# Side-chain replacements in an antibody Fv against a PqqD family protein

The site on this bacterial PqqD family protein posed a mixed chemical problem. Its strands presented leucine, valine and tyrosine side chains, with charged residues and exposed loop backbone close by. A binder had to cover the nonpolar surface while accommodating polar groups that would otherwise bond to water.

Target sequence: MAISFSSRVRVPRDILITKVGGESVILNLRSERYFGLDDTGTEMWAALSDSESIEAAYRELLQKYDVETDLLRRDLEALVEKLLEQGLIEISDE

Starting Fv: VH: QVQLVQSGAEVKKPGASVKVSCKAFGYTFTSILMHWVRQAPGQGLEWVGWIKIKNGKTNYAQKFQGRVTMTRDTSISTAYMELSRLRSDDTAVYYCARPGDGPFFIKIWGQGTMVTVSS VL: DIQMTQSPSSVSASVGDRVTIACRASESINRLLNWYQQRPGKAPQLLIYAASYLQSGVPSRFSGSGSGTDFTLTINSLQPEDFATYYCQQFVGDPWTFGGGTKLEIK

The predicted pose of the binder on its target:
């Protein structure tokens, strides 16, 4: 399923994240489940949560990192899909 | 029962080193990281750092960088904190402490080890 | 580093009183705040996590609230065993920082 990069990511109120070194752990307070992010995932989460859209997060990450455009797009899309499946983010079309 | 048992009180002179031990009981020692927190007499709590027991990686508060070393021995389920070049303001109770299931709060504290640094 | 400021530094109260303790962060920490209780001569113990969630076994007379930078711990109907020092602590990430503590003394 293709995610529209024009969509905006929102982090629900019951989703908390803490950093341990360069990695992160997410807690869903309602389900009491934990989800881990490595260094790369932590950077992508920060870009997604702070940006007006997934596209804006993608462009920010391209500026910061020497990475292939197609690879970053696939990795970012895969992360968004996984976070949606786990109920850790919500997206809106705008 | 989950428990952390620390070594006994230490009296040291300025310039010496101290190594405090913390033995873990009742859980899989390697599955959870260990914090060290200190408290000077009549003062508040101060985070010293953590060690990931599984791989030995550490993170120290800037104030202690270069003077503290945290290690562990998984064969005896024991964590260690060594503080070198002691000075009188290092006089404190030193706690080992572990989080709960995730790294969001400290759930279990050791009983504390008093380290006194005096001439 | 995120600085945590507690007020008051001490408070005297009677059994049965309602006591409120404040904690303020130097920047927004969302709800990433814990409260610990430390009785004299004892190690600290977790009381509340994530601003408002009571740790198992904590009496319901304790409650926490707040988000962003301003947080409170409330003790309803103070009991003799609540005689302790209370610390807030942020867990946004390394380094963890604690408030300076609030000592609760019984009159």
């Amino acid at each position: 399923m293709a995610i529209s990069f024009s969509s905006r990511v929102r982090v629900p109120r019951d989703i908390l994240i803490t950093k341990v070194g360069g990695e992160s752990v997410i807690l869903n307070l309602r389900s009491e489940r934990y989800f881990g992010l490595d260094d790369t995932g932590t950077e992508m989460w920060a870009a997604l949560s702070d940006s007006e859209s997934i596209e804006a997060a993608y462009r920010e990450l391209l500026q910061k990192y020497d990475v292939e455009t197609d690879l970053l797009r696939r990795d970012l899309e895969a992360l968004v899909e996984k976070l949606l499946e786990q109920g850790l983010i919500e997206i809106s079309d705008e | 029962q989950v428990q952390l048992v620390q070594s006994g009180a230490e009296v040291k002179k300025p310039g010496a080193s101290v190594k405090v031990s913390c033995k873990a009981f009742g859980y899989t020692f390697t599955s959870i990281l260990m914090h060290w927190v200190r408290q000077a007499p009549g003062q508040g709590l101060e985070w010293v750092g953590w060690i990931k027991i599984k791989n030995g990686k550490t993170n120290y508060a800037q104030k202690f960088q270069g003077r503290v070393t945290m290690t562990r021995d998984t064969s005896i389920s024991t964590a260690y904190m060594e503080l070198s070049r002691l000075r009188s303001d290092d006089t404190a109770v030193y706690y080992c402490a572990r989080p709960g299931d995730g790294p969001f709060f400290i759930k279990i504290w050791g009983q504390g080890t008093m380290v006194t640094v005096s001439s | 580093d995120i600085q945590m400021t507690q007020s008051p530094s001490s408070v005297s109260a009677s059994v049965g009183d309602r006591v409120t303790i404040a904690c303020r962060a130097s920047e927004s920490i969302n709800r990433l705040l814990n409260w610990y209780q430390q009785r004299p001569g004892k190690a600290p113990q977790l009381l509340i996590y994530a601003a408002s969630y009571l740790q198992s076994g904590v009496p319901s007379r304790f409650s926490g609230s707040g988000s962003g930078t301003d947080f409170t711990l409330t003790i309803n109907s103070l009991q003799p065993e609540d005689f302790a020092t209370y610390y807030c602590q942020q867990f946004v990430g390394d380094p963890w920082t604690f408030g300076g503590g609030t000592k609760l003394e019984i009159k």

All structures and binding outcomes described here were predicted by computation rather than measured. Residues were numbered sequentially along each chain, without an antibody numbering scheme. In each round a script made one replacement in the incumbent, the best design up to that point.

## 1. Heavy-chain position 52

With K to S at heavy-chain position 52, predicted binding was far weaker, and the starting design stayed. The lysine, in CDR-H2, had formed a salt bridge with target E23. Serine, short and neutral, presumably could not replace that pairing, although the variant could not be placed reliably on the target.

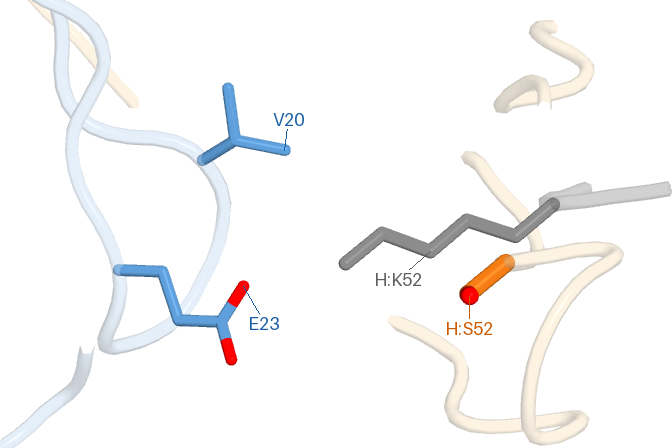
Heavy-chain K to S at position 52 beside target V20 and E23, with the old side chain gray, the new one orange and target residues blue. The close-ups each come from a single predicted structure, whose polar contacts are dashed; the text follows the consensus of the predictions, so the two can differ.

## 2. Light-chain position 93

After G to Q at light-chain position 93, computed binding went down, so glycine was retained. Both residues only grazed target T18 and K19 from CDR-L3, and heavy-chain W50 gained contact with target G21. These contacts did not explain the decline; the loop may have depended on glycine's backbone freedom.

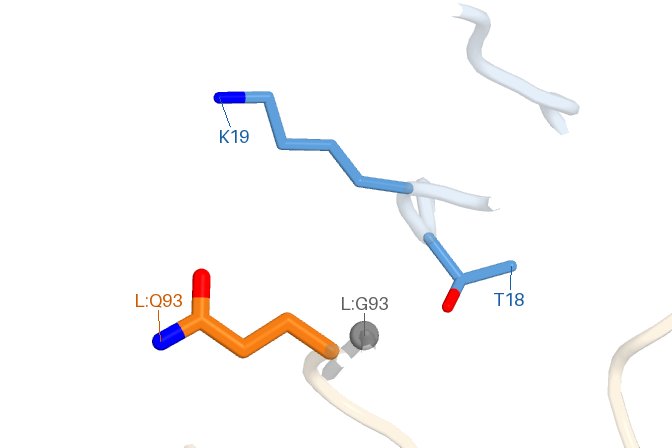
Light-chain G to Q at position 93, with target T18 and K19.

## 3. Light-chain position 94

The replacement D to L at light-chain position 94 gave a much poorer predicted binder and was discarded. This CDR-L3 aspartate had hydrogen-bonded to the backbone of target G21. No dependable model of the new complex emerged, but leucine's inability to accept a side-chain hydrogen bond offered a likely reason.

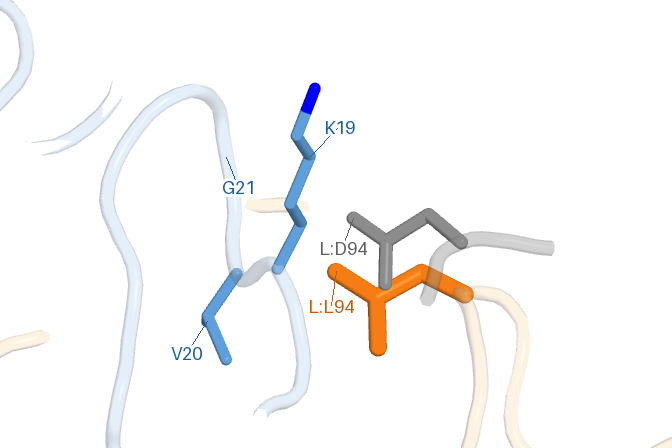
Light-chain D to L at position 94, with target K19, V20 and G21.

## 4. Heavy-chain position 101

Changing D to Y at heavy-chain position 101 weakened predicted binding, and the incumbent stood. The CDR-H3 aspartate had rested against target Y34, whereas tyrosine only brushed it. The larger ring apparently found no useful aromatic pairing, and a new contact between heavy-chain F105 and target L27 did not compensate.

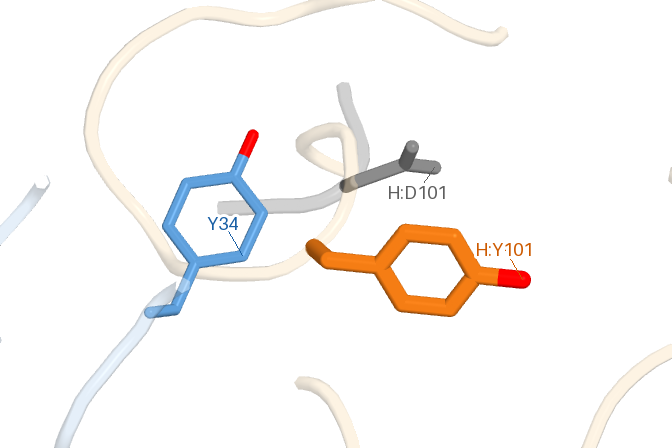
Heavy-chain D to Y at position 101, with target Y34.

## 5. Heavy-chain position 104

With F to L at heavy-chain position 104, computed binding was essentially unchanged, and phenylalanine stayed. From CDR-H3, the ring had covered target L16, T18, V25, I26, L27 and Y34; leucine kept all but L16 and I26. Heavy-chain P103 took over from D101 against target Y34, and heavy-chain F105 met target L27. A smaller hydrophobic residue seemed adequate when its neighbors adjusted.

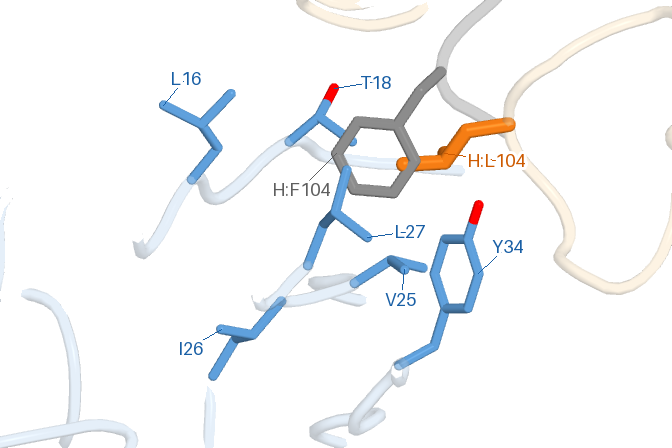
Heavy-chain F to L at position 104, with target L16, T18, V25, I26, L27 and Y34.

## 6. Light-chain position 92

The variant with V to S at light-chain position 92 was a poorer predicted binder and was dropped. Valine had used its backbone to hydrogen-bond with target T18 and K19, while serine merely skimmed T18. The bond from light-chain D94 to target G21 also disappeared, and packing shifted elsewhere. Valine's branched side chain may have helped hold CDR-L3 against the target strand in this design.

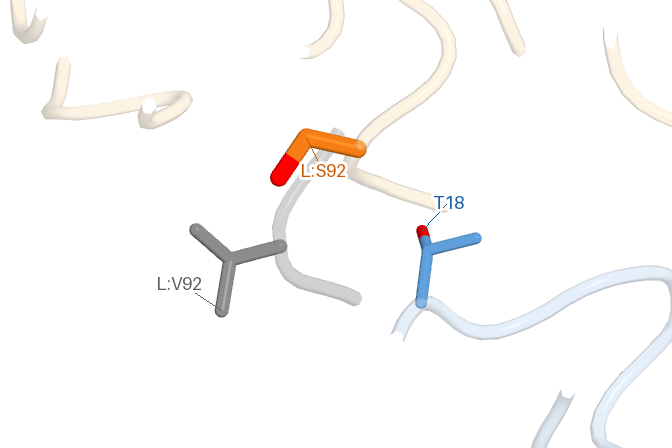
Light-chain V to S at position 92, with target T18.

## 7. Heavy-chain position 103

After P to K at heavy-chain position 103, predicted binding was stronger, and the variant became the incumbent. Proline had lain against target V20 and V25. Lysine instead hydrogen-bonded to the backbone of target S31 and leaned on E32, despite the nearby positive charge of R33.

Heavy-chain K57 gained a salt bridge with target E23, and heavy-chain N59 and F104 reached target G21 and V20, respectively, while heavy-chain D101 left target Y34. Exchanging a rigid proline for a long polar residue probably let CDR-H3 settle differently, so the benefit may have extended beyond lysine's own contacts.

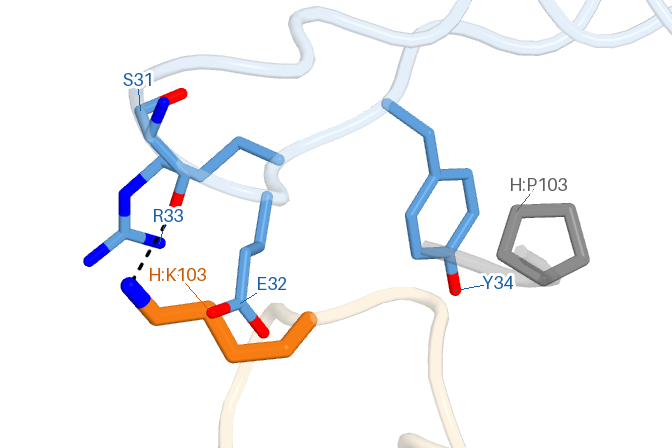
Heavy-chain P to K at position 103, with the old binder overlaid on the new pose beside target S31, E32, R33 and Y34.

## 8. Light-chain position 49

On changing Y to F at light-chain position 49, computed binding went down sharply, and tyrosine was kept. In the incumbent, this framework residue sat against target L29 and E32, hydrogen-bonding to the L29 backbone and to E32. The variant had no trustworthy bound arrangement. Because phenylalanine lacked only the hydroxyl, that group appeared important in this background.

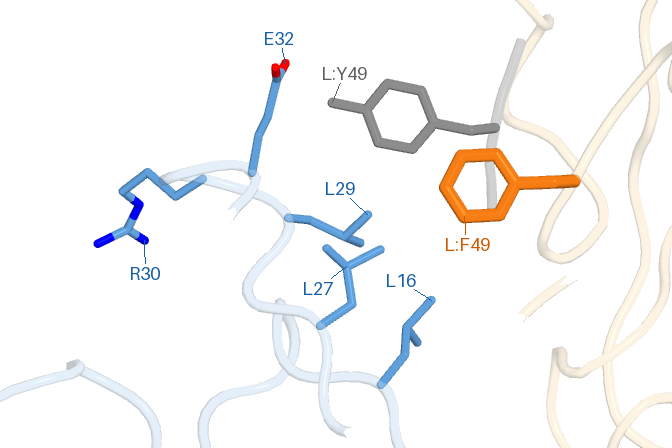
Light-chain Y to F at position 49, with target L16, L27, L29, R30 and E32.

## 9. Light-chain position 49

The replacement Y to E at light-chain position 49 made predicted binding far weaker and was rejected. The variant's placement was too uncertain to assign contacts. Glutamate removed the ring that had met target L29 and E32, and its negative charge may have repelled E32.

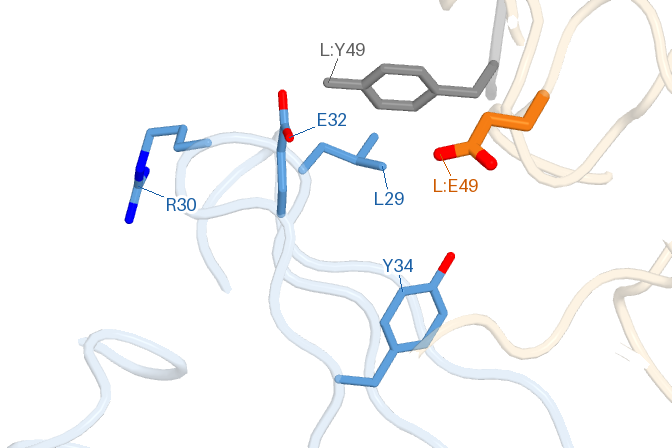
Light-chain Y to E at position 49, with target L29, R30, E32 and Y34.

## 10. Heavy-chain position 30

Changing T to N at heavy-chain position 30 produced a far better predicted binder, which became the incumbent and carried heavy-chain K103 forward. Neither residue at this CDR-H1 position made steady contact with the target. However, heavy-chain I32 and L33 now met target Y34 and V20, respectively, and heavy-chain K52 hydrogen-bonded to the V20 backbone.

Heavy-chain N59 lost contact with target G21, and light-chain V92 lost its backbone bond to target K19. The gain seemed indirect, perhaps arising from a reshaped CDR-H1, but the contacts did not show how asparagine caused it.

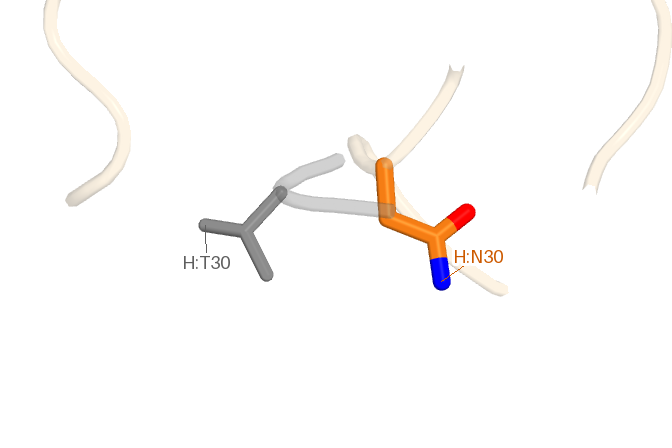
Heavy-chain T to N at position 30, with no target residue near enough to draw.

## 11. Light-chain position 92

With V to D at light-chain position 92, predicted binding held about level, and valine remained. Each residue made only glancing contact with target T18. With the earlier bond to target K19 already gone, this position apparently contributed little enough to tolerate a charge.

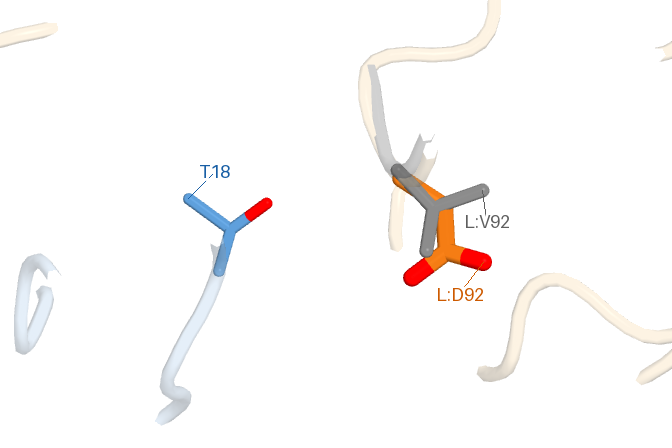
Light-chain V to D at position 92, with target T18.

## 12. Light-chain position 32

The replacement L to F at light-chain position 32 gave a comparable predicted binder and was not adopted. Both CDR-L1 side chains lay against target L16 and T18. Heavy-chain G102 gained a backbone hydrogen bond with target Y34, while light-chain F91 lost its bond to target T18 and its contact with L27. These shifts may have cancelled out.

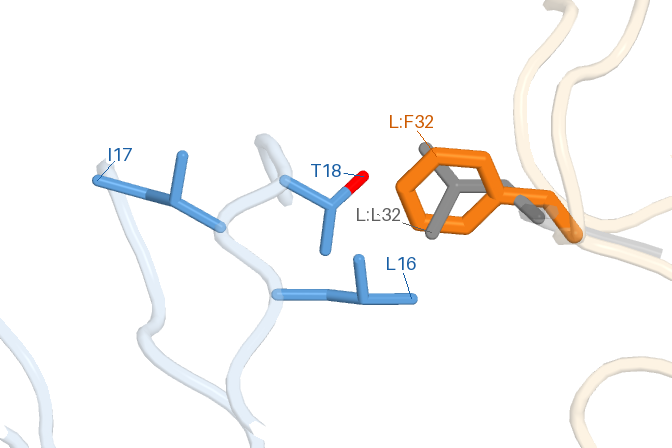
Light-chain L to F at position 32, with target L16, I17 and T18.

## 13. Light-chain position 94

After D to Y at light-chain position 94, computed binding went down steeply, so aspartate stayed. Tyrosine traded the hydrogen bond to the target G21 backbone for contact with V20, and heavy-chain K52 lost its bond to the target V20 backbone. Together with round 3, this suggested that nonpolar bulk could not substitute for a compact hydrogen-bond acceptor here.

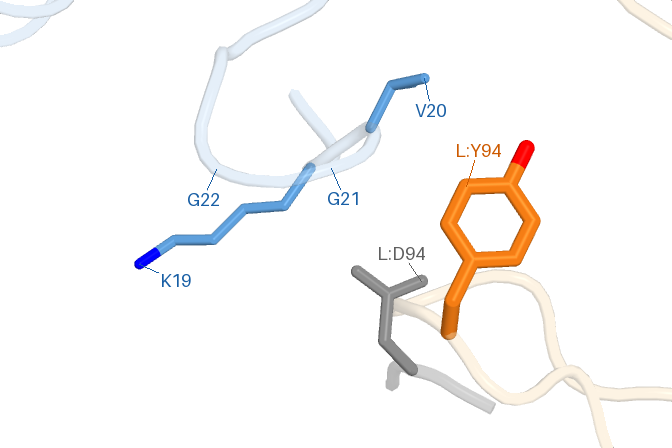
Light-chain D to Y at position 94, with target K19, V20, G21 and G22.

## 14. Heavy-chain position 107

Changing K to R at heavy-chain position 107 left predicted binding much the same, and the incumbent stood. Neither CDR-H3 residue engaged the target steadily, and the charge was conserved. Light-chain R31 moved away from the like-charged target R13, while light-chain L32 lost contact with target L16, with no evident net effect.

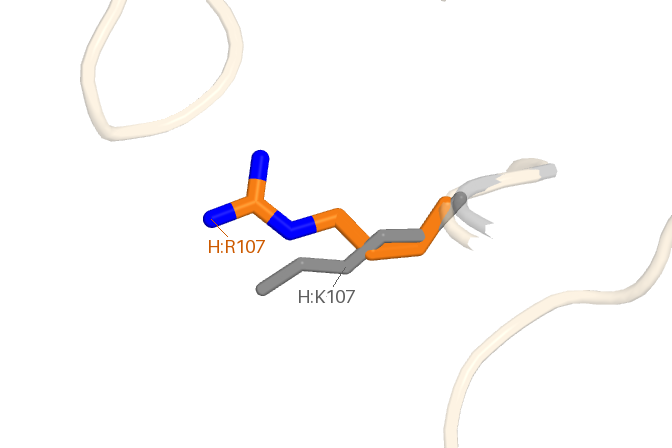
Heavy-chain K to R at position 107, with no target residue near enough to draw.

## 15. Heavy-chain position 104

The variant with F to G at heavy-chain position 104 was a far poorer predicted binder and was set aside. Phenylalanine had covered target V20, V25, L27 and Y34 and shared a backbone hydrogen bond with E32. No reliable complex was obtained with glycine. Unlike leucine in round 5, it probably left the hydrophobic patch uncovered, and it may also have loosened the loop.

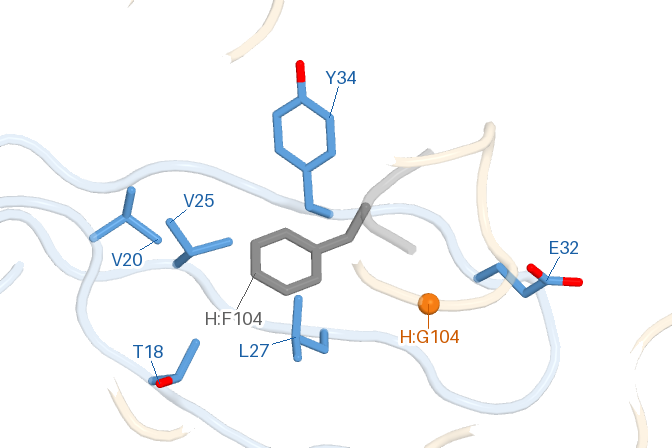
Heavy-chain F to G at position 104, with the variant overlaid on the earlier pose beside target T18, V20, V25, L27, E32 and Y34.

## 16. Light-chain position 49

When Y to F at light-chain position 49 was repeated, computed binding scarcely moved, and tyrosine was retained. Phenylalanine stayed against target L29 and E32 but lost the bond to the L29 backbone; light-chain R31 also drew away from target R13. In contrast to round 8, the incumbent's tyrosine had no hydrogen bond to target E32. That difference, or the contacts gained in round 10, may have made the hydroxyl dispensable.

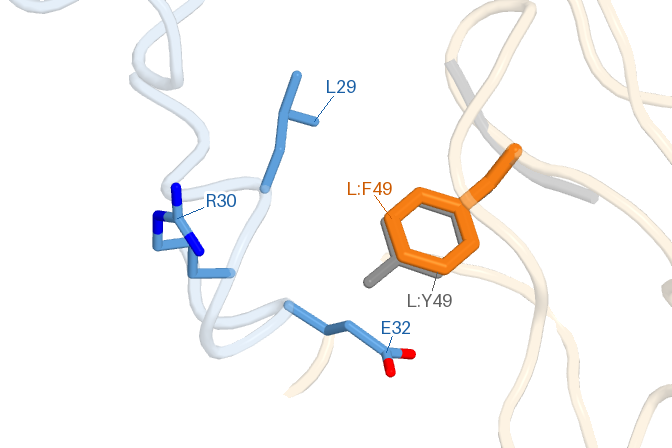
Light-chain Y to F at position 49, with target L29, R30 and E32.

## The final design and the target's preferences

The best design was the incumbent from round 10, which combined P to K at heavy-chain position 103 with T to N at heavy-chain position 30. Its predicted binding was far stronger than that of the start, and its interface was modelled with moderate confidence.

Final Fv: VH: QVQLVQSGAEVKKPGASVKVSCKAFGYTFNSILMHWVRQAPGQGLEWVGWIKIKNGKTNYAQKFQGRVTMTRDTSISTAYMELSRLRSDDTAVYYCARPGDGKFFIKIWGQGTMVTVSS VL: DIQMTQSPSSVSASVGDRVTIACRASESINRLLNWYQQRPGKAPQLLIYAASYLQSGVPSRFSGSGSGTDFTLTINSLQPEDFATYYCQQFVGDPWTFGGGTKLEIK

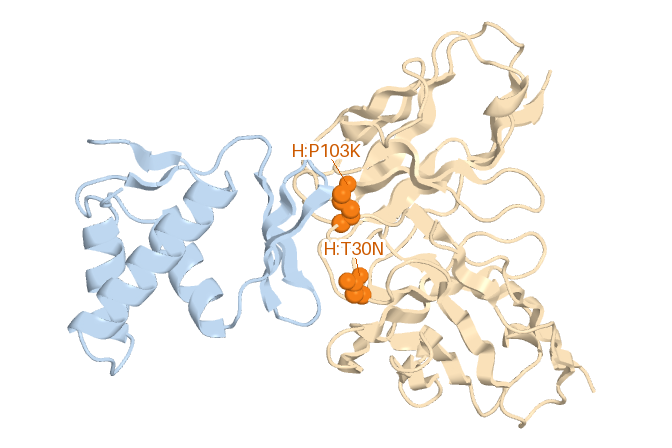
The whole final complex, with the target pale blue, the binder pale orange and the side chains that differed from the start as orange spheres.

The predictions favored a substantial hydrophobic side chain at heavy-chain position 104, over target V20, V25, L27 and Y34. Leucine matched phenylalanine there in the starting design, and either also served at light-chain position 32, against target L16 and T18. Light-chain position 49 suited an aromatic ring beside target L29 and E32, with tyrosine the safer choice across backgrounds.

Around this patch, the predictions favored specific polar partners: heavy-chain K52 for target E23, light-chain D94 for the target G21 backbone, and heavy-chain K103 for the target S31 backbone. Asparagine at heavy-chain position 30 helped without steady contact of its own. The predictions weighed most heavily against serine at heavy-chain 52, glycine at heavy-chain 104, bulky uncharged residues at light-chain 94 and glutamate at light-chain 49, and less heavily against tyrosine at heavy-chain 101, serine at light-chain 92 and glutamine at light-chain 93.